Designing a nanobody against a Proteiniclasticum thioesterase family protein

The target is a thioesterase family protein from Proteiniclasticum, possibly a single domain of it: MVYEHTKIVTEEDTAEAHGSGDLPVYATPALVALMEYASKELVKPGLSEGETTVGVKMDISHLKATVVGGAVRARAELLEMEGRRLHFRIEAYEGEMLIGEAIHDRVMVDAQRFMSKFSK

The starting nanobody, numbered sequentially along its chain, is: DVQLVESGGGLVQPGGSLRLSCAYSGSTSRILFADWYRQAPGKERELVAGILLGKGDEADSTNYADSVKGRFTISRDSAKNTVYLQMNSLKPEDTAVYYCNAFFKRDGEFQSYWGQGTQVTVSS

Computed backbone of the complex, before any changes:
């Protein structure tokens, strides 16, 4: 199973805006967020009502910079499921150019029970 | 335990067709997703097609690699516990071992399984 999602890099997505760097280029944490979004949406149809997933591991390489206005496409691939754990490979592209890649794990949880631990 | 068995591979001329089958047996767990992967000699395993099985009257959702879009069709027959890959207009570059990968849910937990593979050879 694969899921793709594309976003246009905005000024708010830059490393400068995030405080993760000094340059107005796509922030690594913003790329991580896009990759997580693709992974979360990929598995959503397999979830029952009240179930969601939470990210527990992200091993990312941010290979190339993207400026504001660039289109970044994240492609998430579900590799394995076991128990409540889900294992993904994720690639990010600008056009045909690979700009990032990751290995990502998520865990399926009951949303209400999970949040009850934090006094909502 | 669930077992996946691929069949329907073989030798075919360019332009020909084959239908691969992935039969699943064992657990009564509900199948959620199924994928066909392929691996040519010396290359990495690649996703060819995927199907999200719709619940009840909901339609299935499908996706395809660009290299096979319009030529290959993934489908299923739940009464026979089988997922199919119809491969039309076959090309030499489609030569590979084809693997079924399927994802199941039972008692709020997931499991995934791989088949052993079936060889497809497209040769003039």
């Amino acid at each position: 199973m694969v899921y793709e999602h594309t976003k246009i890099v905005t000024e708010e997505d830059t490393a400068e805006a995030h405080g993760s760097g000094d340059l107005p280029v796509y922030a690594t944490p913003a790329l991580v967020a896009l990759m997580e979004y693709a992974s979360k949406e990929l598995v959503k149809p397999g979830l029952s009502e009240g179930e969601t997933t939470v990210g527990v591991k992200m091993d990312i390489s941010h290979l190339k910079a993207t400026v504001v206005g660039g289109a970044v496409r994240a492609r998430a691939e579900l590799l394995e499921m076991e128990g409540r754990r889900l294992h993904f490979r994720i690639e990010a592209y600008e056009g045909e150019m690979l700009i990032g890649e990751a290995i990502h794990d998520r865990v399926m949880v009951d949303a209400q029970r999970f949040m009850s631990k934090f006094s909502k | 335990d669930v077992q996946l068995v691929e069949s329907g591979g073989g030798l075919v001329q360019p332009g020909g067709s084959l239908r691969l089958s992935c039969a699943y047996s064992g657990s009564t767990s509900r199948i959620l997703f199924a994928d066909w992967y392929r691996q040519a000699p010396g290359k990495e395993r690649e996703l060819v097609a995927g199907i999200l099985l719709g619940k009840g009257d909901e339609a299935d959702s499908t996706n395809y690699a660009d290299s096979v879009k319009g030529r290959f069709t993934i489908s299923r027959d739940s009464a026979k516990n089988t997922v199919y890959l119809q491969m039309n207009s076959l090309k030499p570059e489609d030569t590979a071992v084809y693997y079924c990968n399927a994802f199941f849910k039972r008692d709020g937990e997931f499991q995934s399984y791989w088949g052993q593979g079936t060889q497809v050879t497209v040769s003039s």

All structures and binding effects below are computed predictions, and none is an experimental measurement.

Problem. What happens when D35S shortens an acidic side chain in the binder's CDR1?

Solution. The variant is predicted to bind far worse, so the starting design remains the current lead. Asp35 rests against target Met1 and hydrogen-bonds to its backbone; with serine, no reliable complex emerges. A carboxylate probably suits the target's amino terminus better than a short, neutral group.

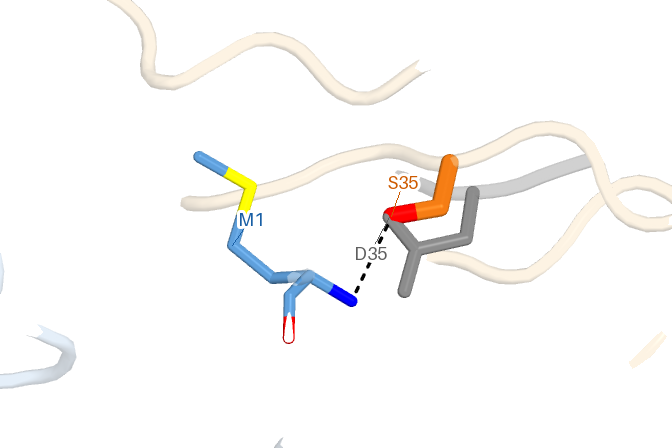
D35S beside target Met1, with the old side chain gray, the new one orange and target residues blue. These views use one predicted model apiece and draw its polar contacts as dashes; the description keeps to bonds found in a majority of the models.

Problem. Does it matter if K105R exchanges one positive residue for another in CDR3?

Solution. The replacement is predicted to be helpful and is kept. Arg105 preserves lysine's salt bridge with target Glu51 and hydrogen bond to the Gly46 backbone, but drops the bond to Ser48. Its broad guanidinium group may span those partners more comfortably, though the contacts alone do not explain the gain.

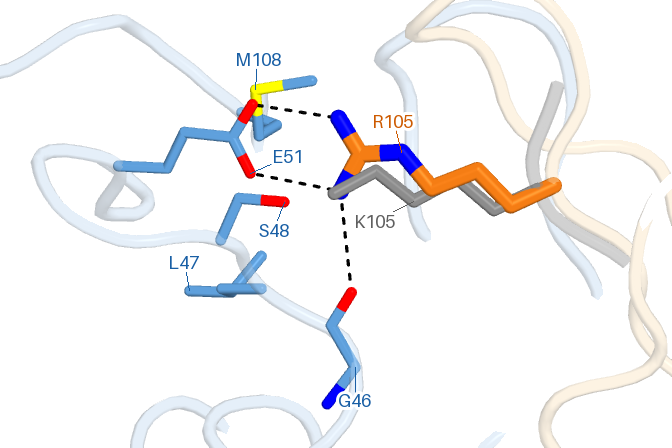
K105R with target Gly46, Ser48 and Glu51.

Problem. How do three aromatic replacements fare together: L52F in CDR2, with R105Y and E109Y in CDR3?

Solution. Predicted binding is far worse, and all are discarded. Binder Leu52 and Glu109 lie against target Pro45 and Gly83 in the current lead, whereas the variant has no convincing placement. Losing Arg105's salt bridge is a plausible cause, but this step cannot separate the three.

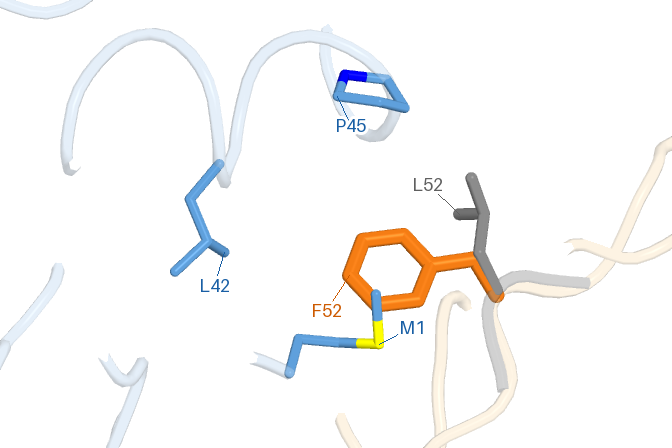
L52F overlaid on the earlier pose, near target Met1, Leu42 and Pro45.

Problem. What does lysine to arginine do in CDR2, as K55R?

Solution. It is predicted to be harmless but no improvement, so Lys55 stays. The lysine only grazes target Leu47, and arginine finds no lasting partner, suggesting a peripheral position. Binder Phe33 also loses contact with target Met81, at no evident cost.

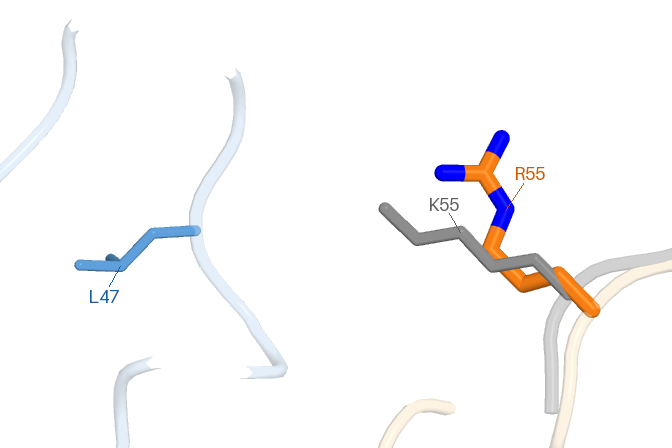
K55R near target Leu47.

Problem. Suppose D35I in CDR1 joins F103N and S112W in CDR3. What follows?

Solution. The combination is predicted to be very harmful and is dropped. In the current lead, Asp35 bonds to target Met1, Phe103 covers the target strand from Leu78 to Met81, and Ser112 hydrogen-bonds to that strand. With all three altered, the binder has no dependable pose, and the blame cannot be divided.

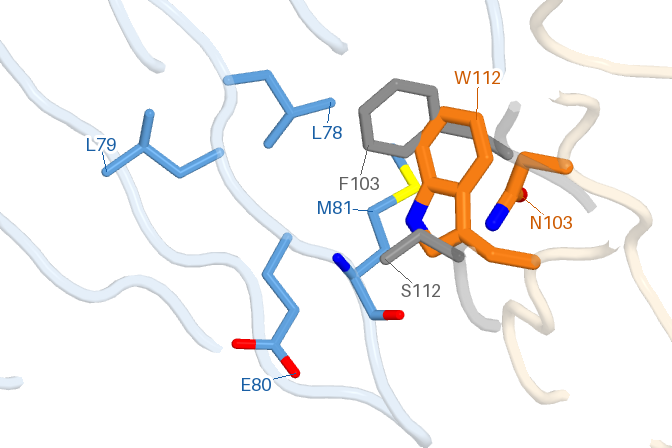
F103N and S112W along target Leu78 to Met81.

Problem. What comes of adding a hydroxyl to that CDR3 ring with F103Y?

Solution. This design is predicted to bind worse and is set aside. Tyr103 gains a hydrogen bond to the backbone of target Leu78 but loses contact with Leu79, while binder Tyr37 stops packing against target Glu77. The new bond apparently does not repay the disturbed fit.

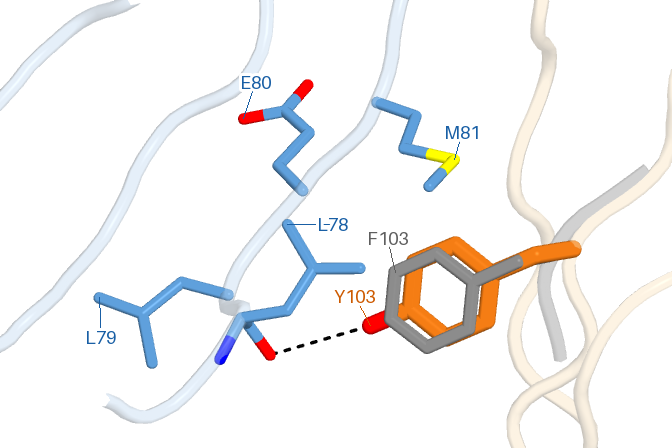
F103Y beside target Leu78, Leu79, Glu80 and Met81.

Problem. And what of removing a hydroxyl from CDR3 with S112A?

Solution. Much worse binding is predicted, so serine stays. Ser112 holds the backbone of target Met81 through both its main chain and its side chain. Alanine cannot supply the side-chain bond, which may be why the variant cannot be placed with confidence.

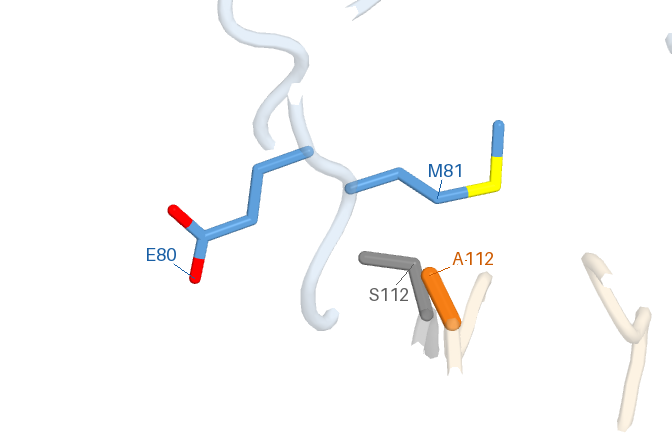
S112A with target Glu80 and Met81.

Problem. How does the design respond to F103H, Q111Y and S112T, all in CDR3?

Solution. It is predicted to bind better and becomes the current lead. Thr112 keeps serine's bonds to target Met81 and adds packing against Glu80, plausibly through its extra methyl group. His103 covers less of the target strand, retaining Leu78 and Met81, and Tyr111, like the glutamine before it, only brushes the target. Binder Phe33 and Asn63 gain contacts with target Gly46 and Met1, respectively. No single replacement can claim the credit.

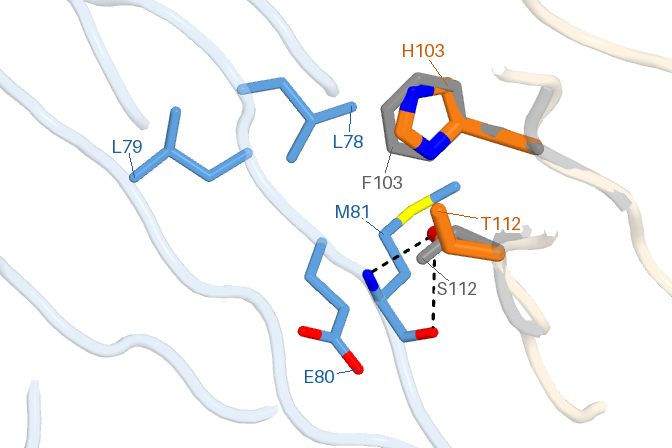
F103H and S112T along target Leu78 to Met81.

Problem. What if F110N puts a small amide in place of a CDR3 ring?

Solution. The replacement is predicted to be very harmful and is rejected. Phe110 nestles against target Met81, Leu86 and Met108. Asn110 loses Leu86 while adding a hydrogen bond to the target's Gly83 backbone, and binder Asn63 gains one to target Val2. Extra polar bonds seem a poor substitute for filling this hydrophobic patch.

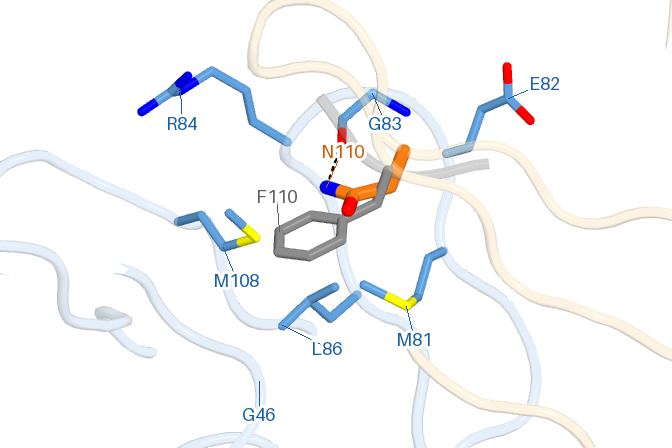
F110N among target Met81, Gly83, Leu86 and Met108.

Problem. G50L gives a CDR2 glycine a branched side chain. With what result?

Solution. The variant is predicted to bind far worse, and glycine is retained. Gly50 sits just within reach of target Met1, and with leucine no trustworthy complex forms. There may be too little room for the added bulk.

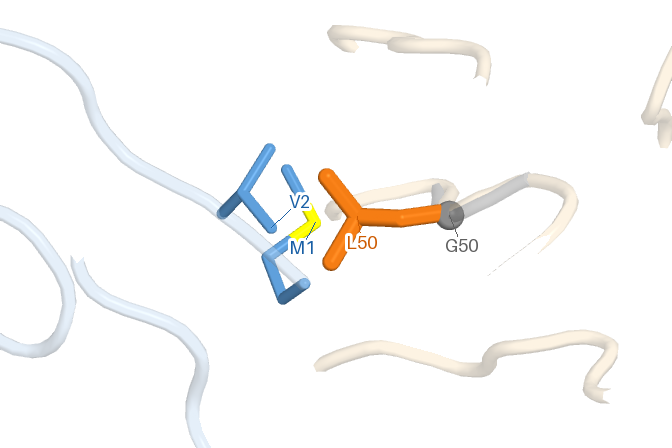
G50L overlaid on the earlier pose, near target Met1 and Val2.

Problem. What follows when F110L trades the CDR3 ring for an aliphatic side chain?

Solution. The design is predicted to bind about as well, and the current lead keeps Phe110. Leucine reaches the same target residues, Met81, Leu86 and Met108, and preserves the main-chain bond to Gly83; binder Leu32 also picks up target Gly46. The patch appears to need a well-fitting hydrophobic group, aromatic or not.

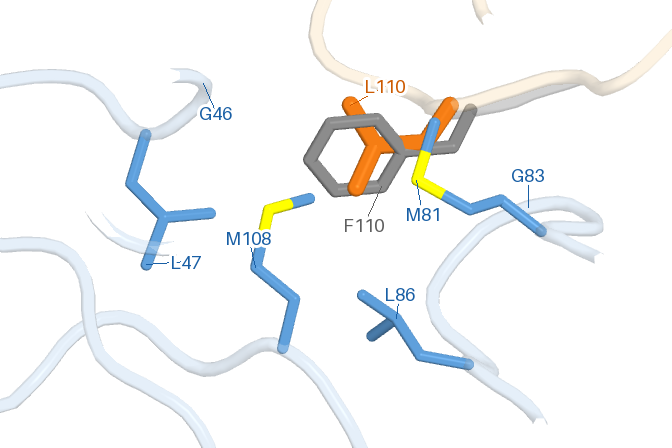
F110L among target Met81, Gly83, Leu86 and Met108.

Problem. Where do F33L and D35L in CDR1, together with F110Y in CDR3, take the design?

Solution. Predicted binding falls sharply, and the current lead stands. Its Phe33 touches target Met1, Gly46 and Leu78, while the variant finds no credible arrangement. Losing that ring, removing Asp35's carboxylate and bringing a hydroxyl to the hydrophobic patch could each contribute.

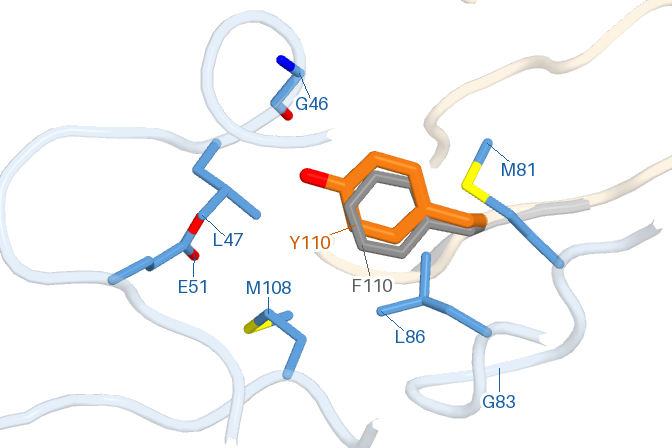
F110Y overlaid on the earlier pose, near target Met81, Leu86 and Met108.

Problem. How does L52F in CDR2 fare on its own?

Solution. It is predicted to be harmful and is not adopted. Phe52 keeps leucine's contact with target Pro45 and also reaches Met1, but binder Phe33 loses target Gly46. The larger side chain may crowd this part of the interface.

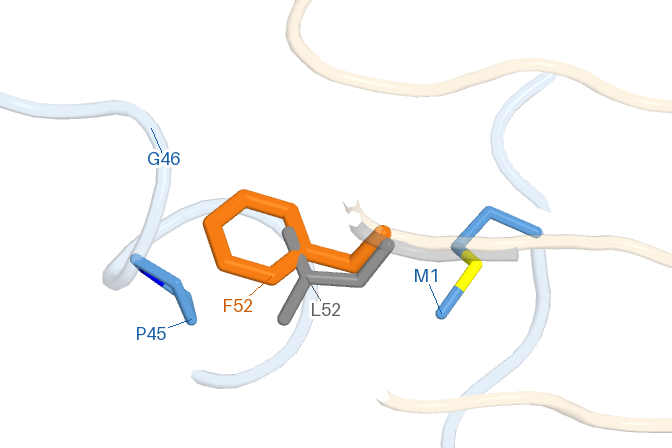
L52F beside target Met1, Pro45 and Gly46.

Problem. What is the effect of a larger, nonpolar side chain in CDR3, from T112L?

Solution. Far worse binding is predicted, so threonine remains. Leu112 still leans on target Glu80 but loses both hydrogen bonds to Met81. Binder Tyr37 and His103 stop packing against target Glu77 and Leu78, although binder Arg105 gains target Met108. Packing alone evidently cannot secure this strand.

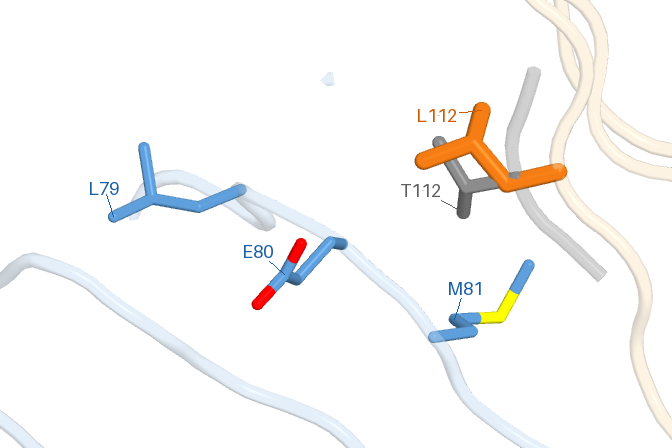
T112L with target Leu79, Glu80 and Met81.

Problem. And a smaller one at the same position, from T112A?

Solution. This too is predicted to be very harmful and is discarded. Ala112 makes no lasting target contact, and binder Phe33, Tyr37 and His103 lose packing against target Gly46, Glu77 and Leu78, respectively. Since both larger and smaller nonpolar residues fare badly, the hydroxyl shared by serine and threonine is probably what matters.

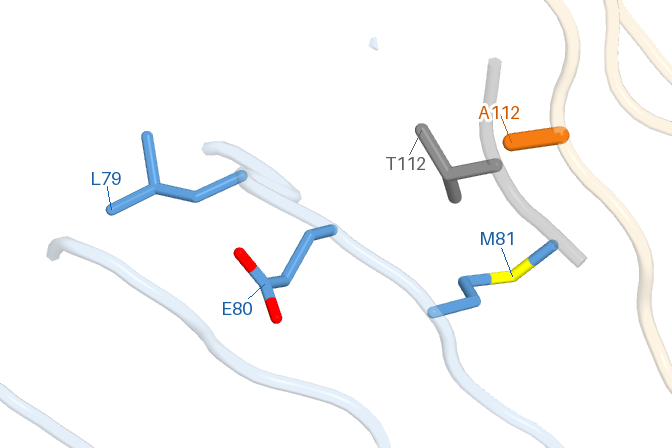
T112A with target Leu79, Glu80 and Met81.

Problem. What happens when F110W brings a double ring to the hydrophobic patch?

Solution. The variant is predicted to bind far worse, so Phe110 stays. Trp110 keeps target Met81, Leu86 and the Gly83 bond and adds Val43, Gly46 and Leu47, but loses Met108. It touches more of the target, yet may be too large to sit where phenylalanine and leucine do.

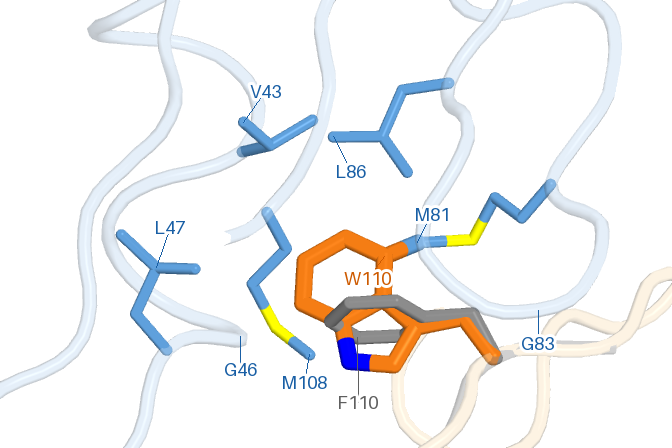
F110W among target Val43, Leu47, Met81, Leu86 and Met108.

Problem. Suppose L52G removes a CDR2 side chain altogether. What then?

Solution. The design is predicted to bind better and becomes the current lead. Gly52 gives up target Pro45 and only skims Met1. Binder Leu32 gains target Gly46, binder Phe33 shifts from Gly46 to target Val43, and binder Tyr37 loses its packing against target Glu77. Less bulk may let CDR1 settle against the target helix, which would also fit the result with phenylalanine here.

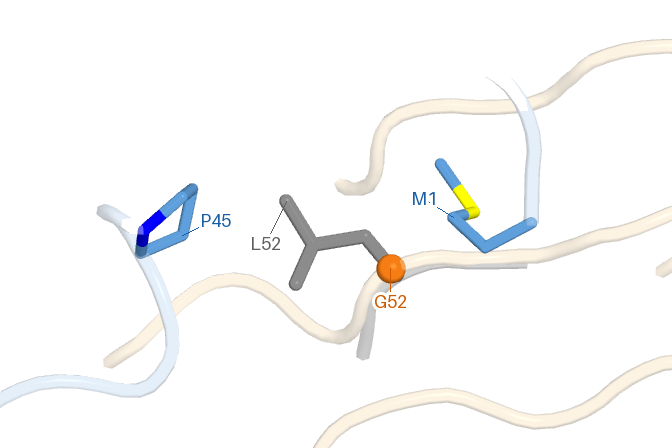
L52G near target Met1 and Pro45.

Problem. What does H103F do by restoring the original CDR3 residue?

Solution. It is predicted to be harmless, with no clear gain, and His103 stays. Phenylalanine adds target Leu79 and Glu80 to histidine's contacts with Leu78 and Met81, to no apparent effect. This hints that the earlier triple replacement owes its benefit to position 111 or 112, though the surrounding design now differs.

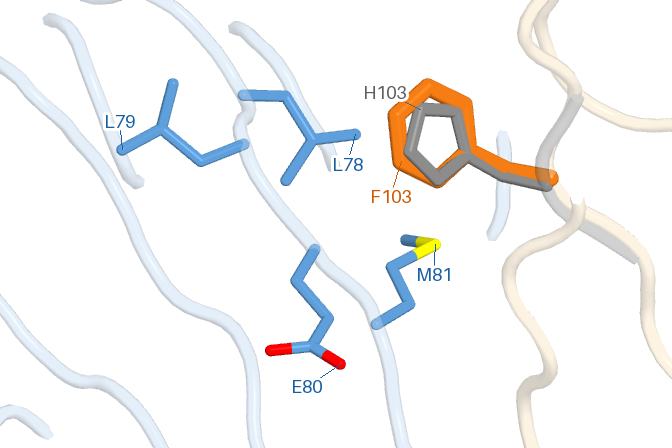
H103F along target Leu78 to Met81.

The best design overall carries L52G, F103H, K105R, Q111Y and S112T. It is predicted to bind far better than the start, with a confidently modelled interface, and its sequence is: DVQLVESGGGLVQPGGSLRLSCAYSGSTSRILFADWYRQAPGKERELVAGIGLGKGDEADSTNYADSVKGRFTISRDSAKNTVYLQMNSLKPEDTAVYYCNAHFRRDGEFYTYWGQGTQVTVSS

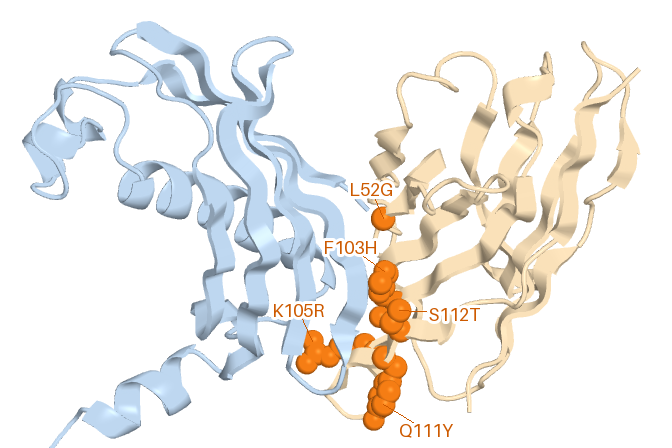
The final complex, with the target pale blue, the binder pale orange and the side chains that differ from the start as orange spheres.

What, then, does this target want from a binder? The predictions favor a CDR3 that pairs with the target backbone at Met81 and Gly83. That calls for a small hydroxyl-bearing residue at binder position 112, histidine or phenylalanine at 103, and phenylalanine or leucine at 110 for the hydrophobic patch around target Met81 and Met108. Arginine is preferred to lysine at binder position 105, opposite target Glu51. Around target Met1, the predictions favor keeping binder Asp35, with Phe33 packed alongside and glycines at 50 and 52.

They disfavor added bulk at binder positions 50 and 52, serine at 35, tyrosine at 103, asparagine or tryptophan at 110, and loss of the hydroxyl at 112. Fit appears to matter more than the number of contacts, since several replacements add a hydrogen bond or a packing partner and are still predicted to bind worse.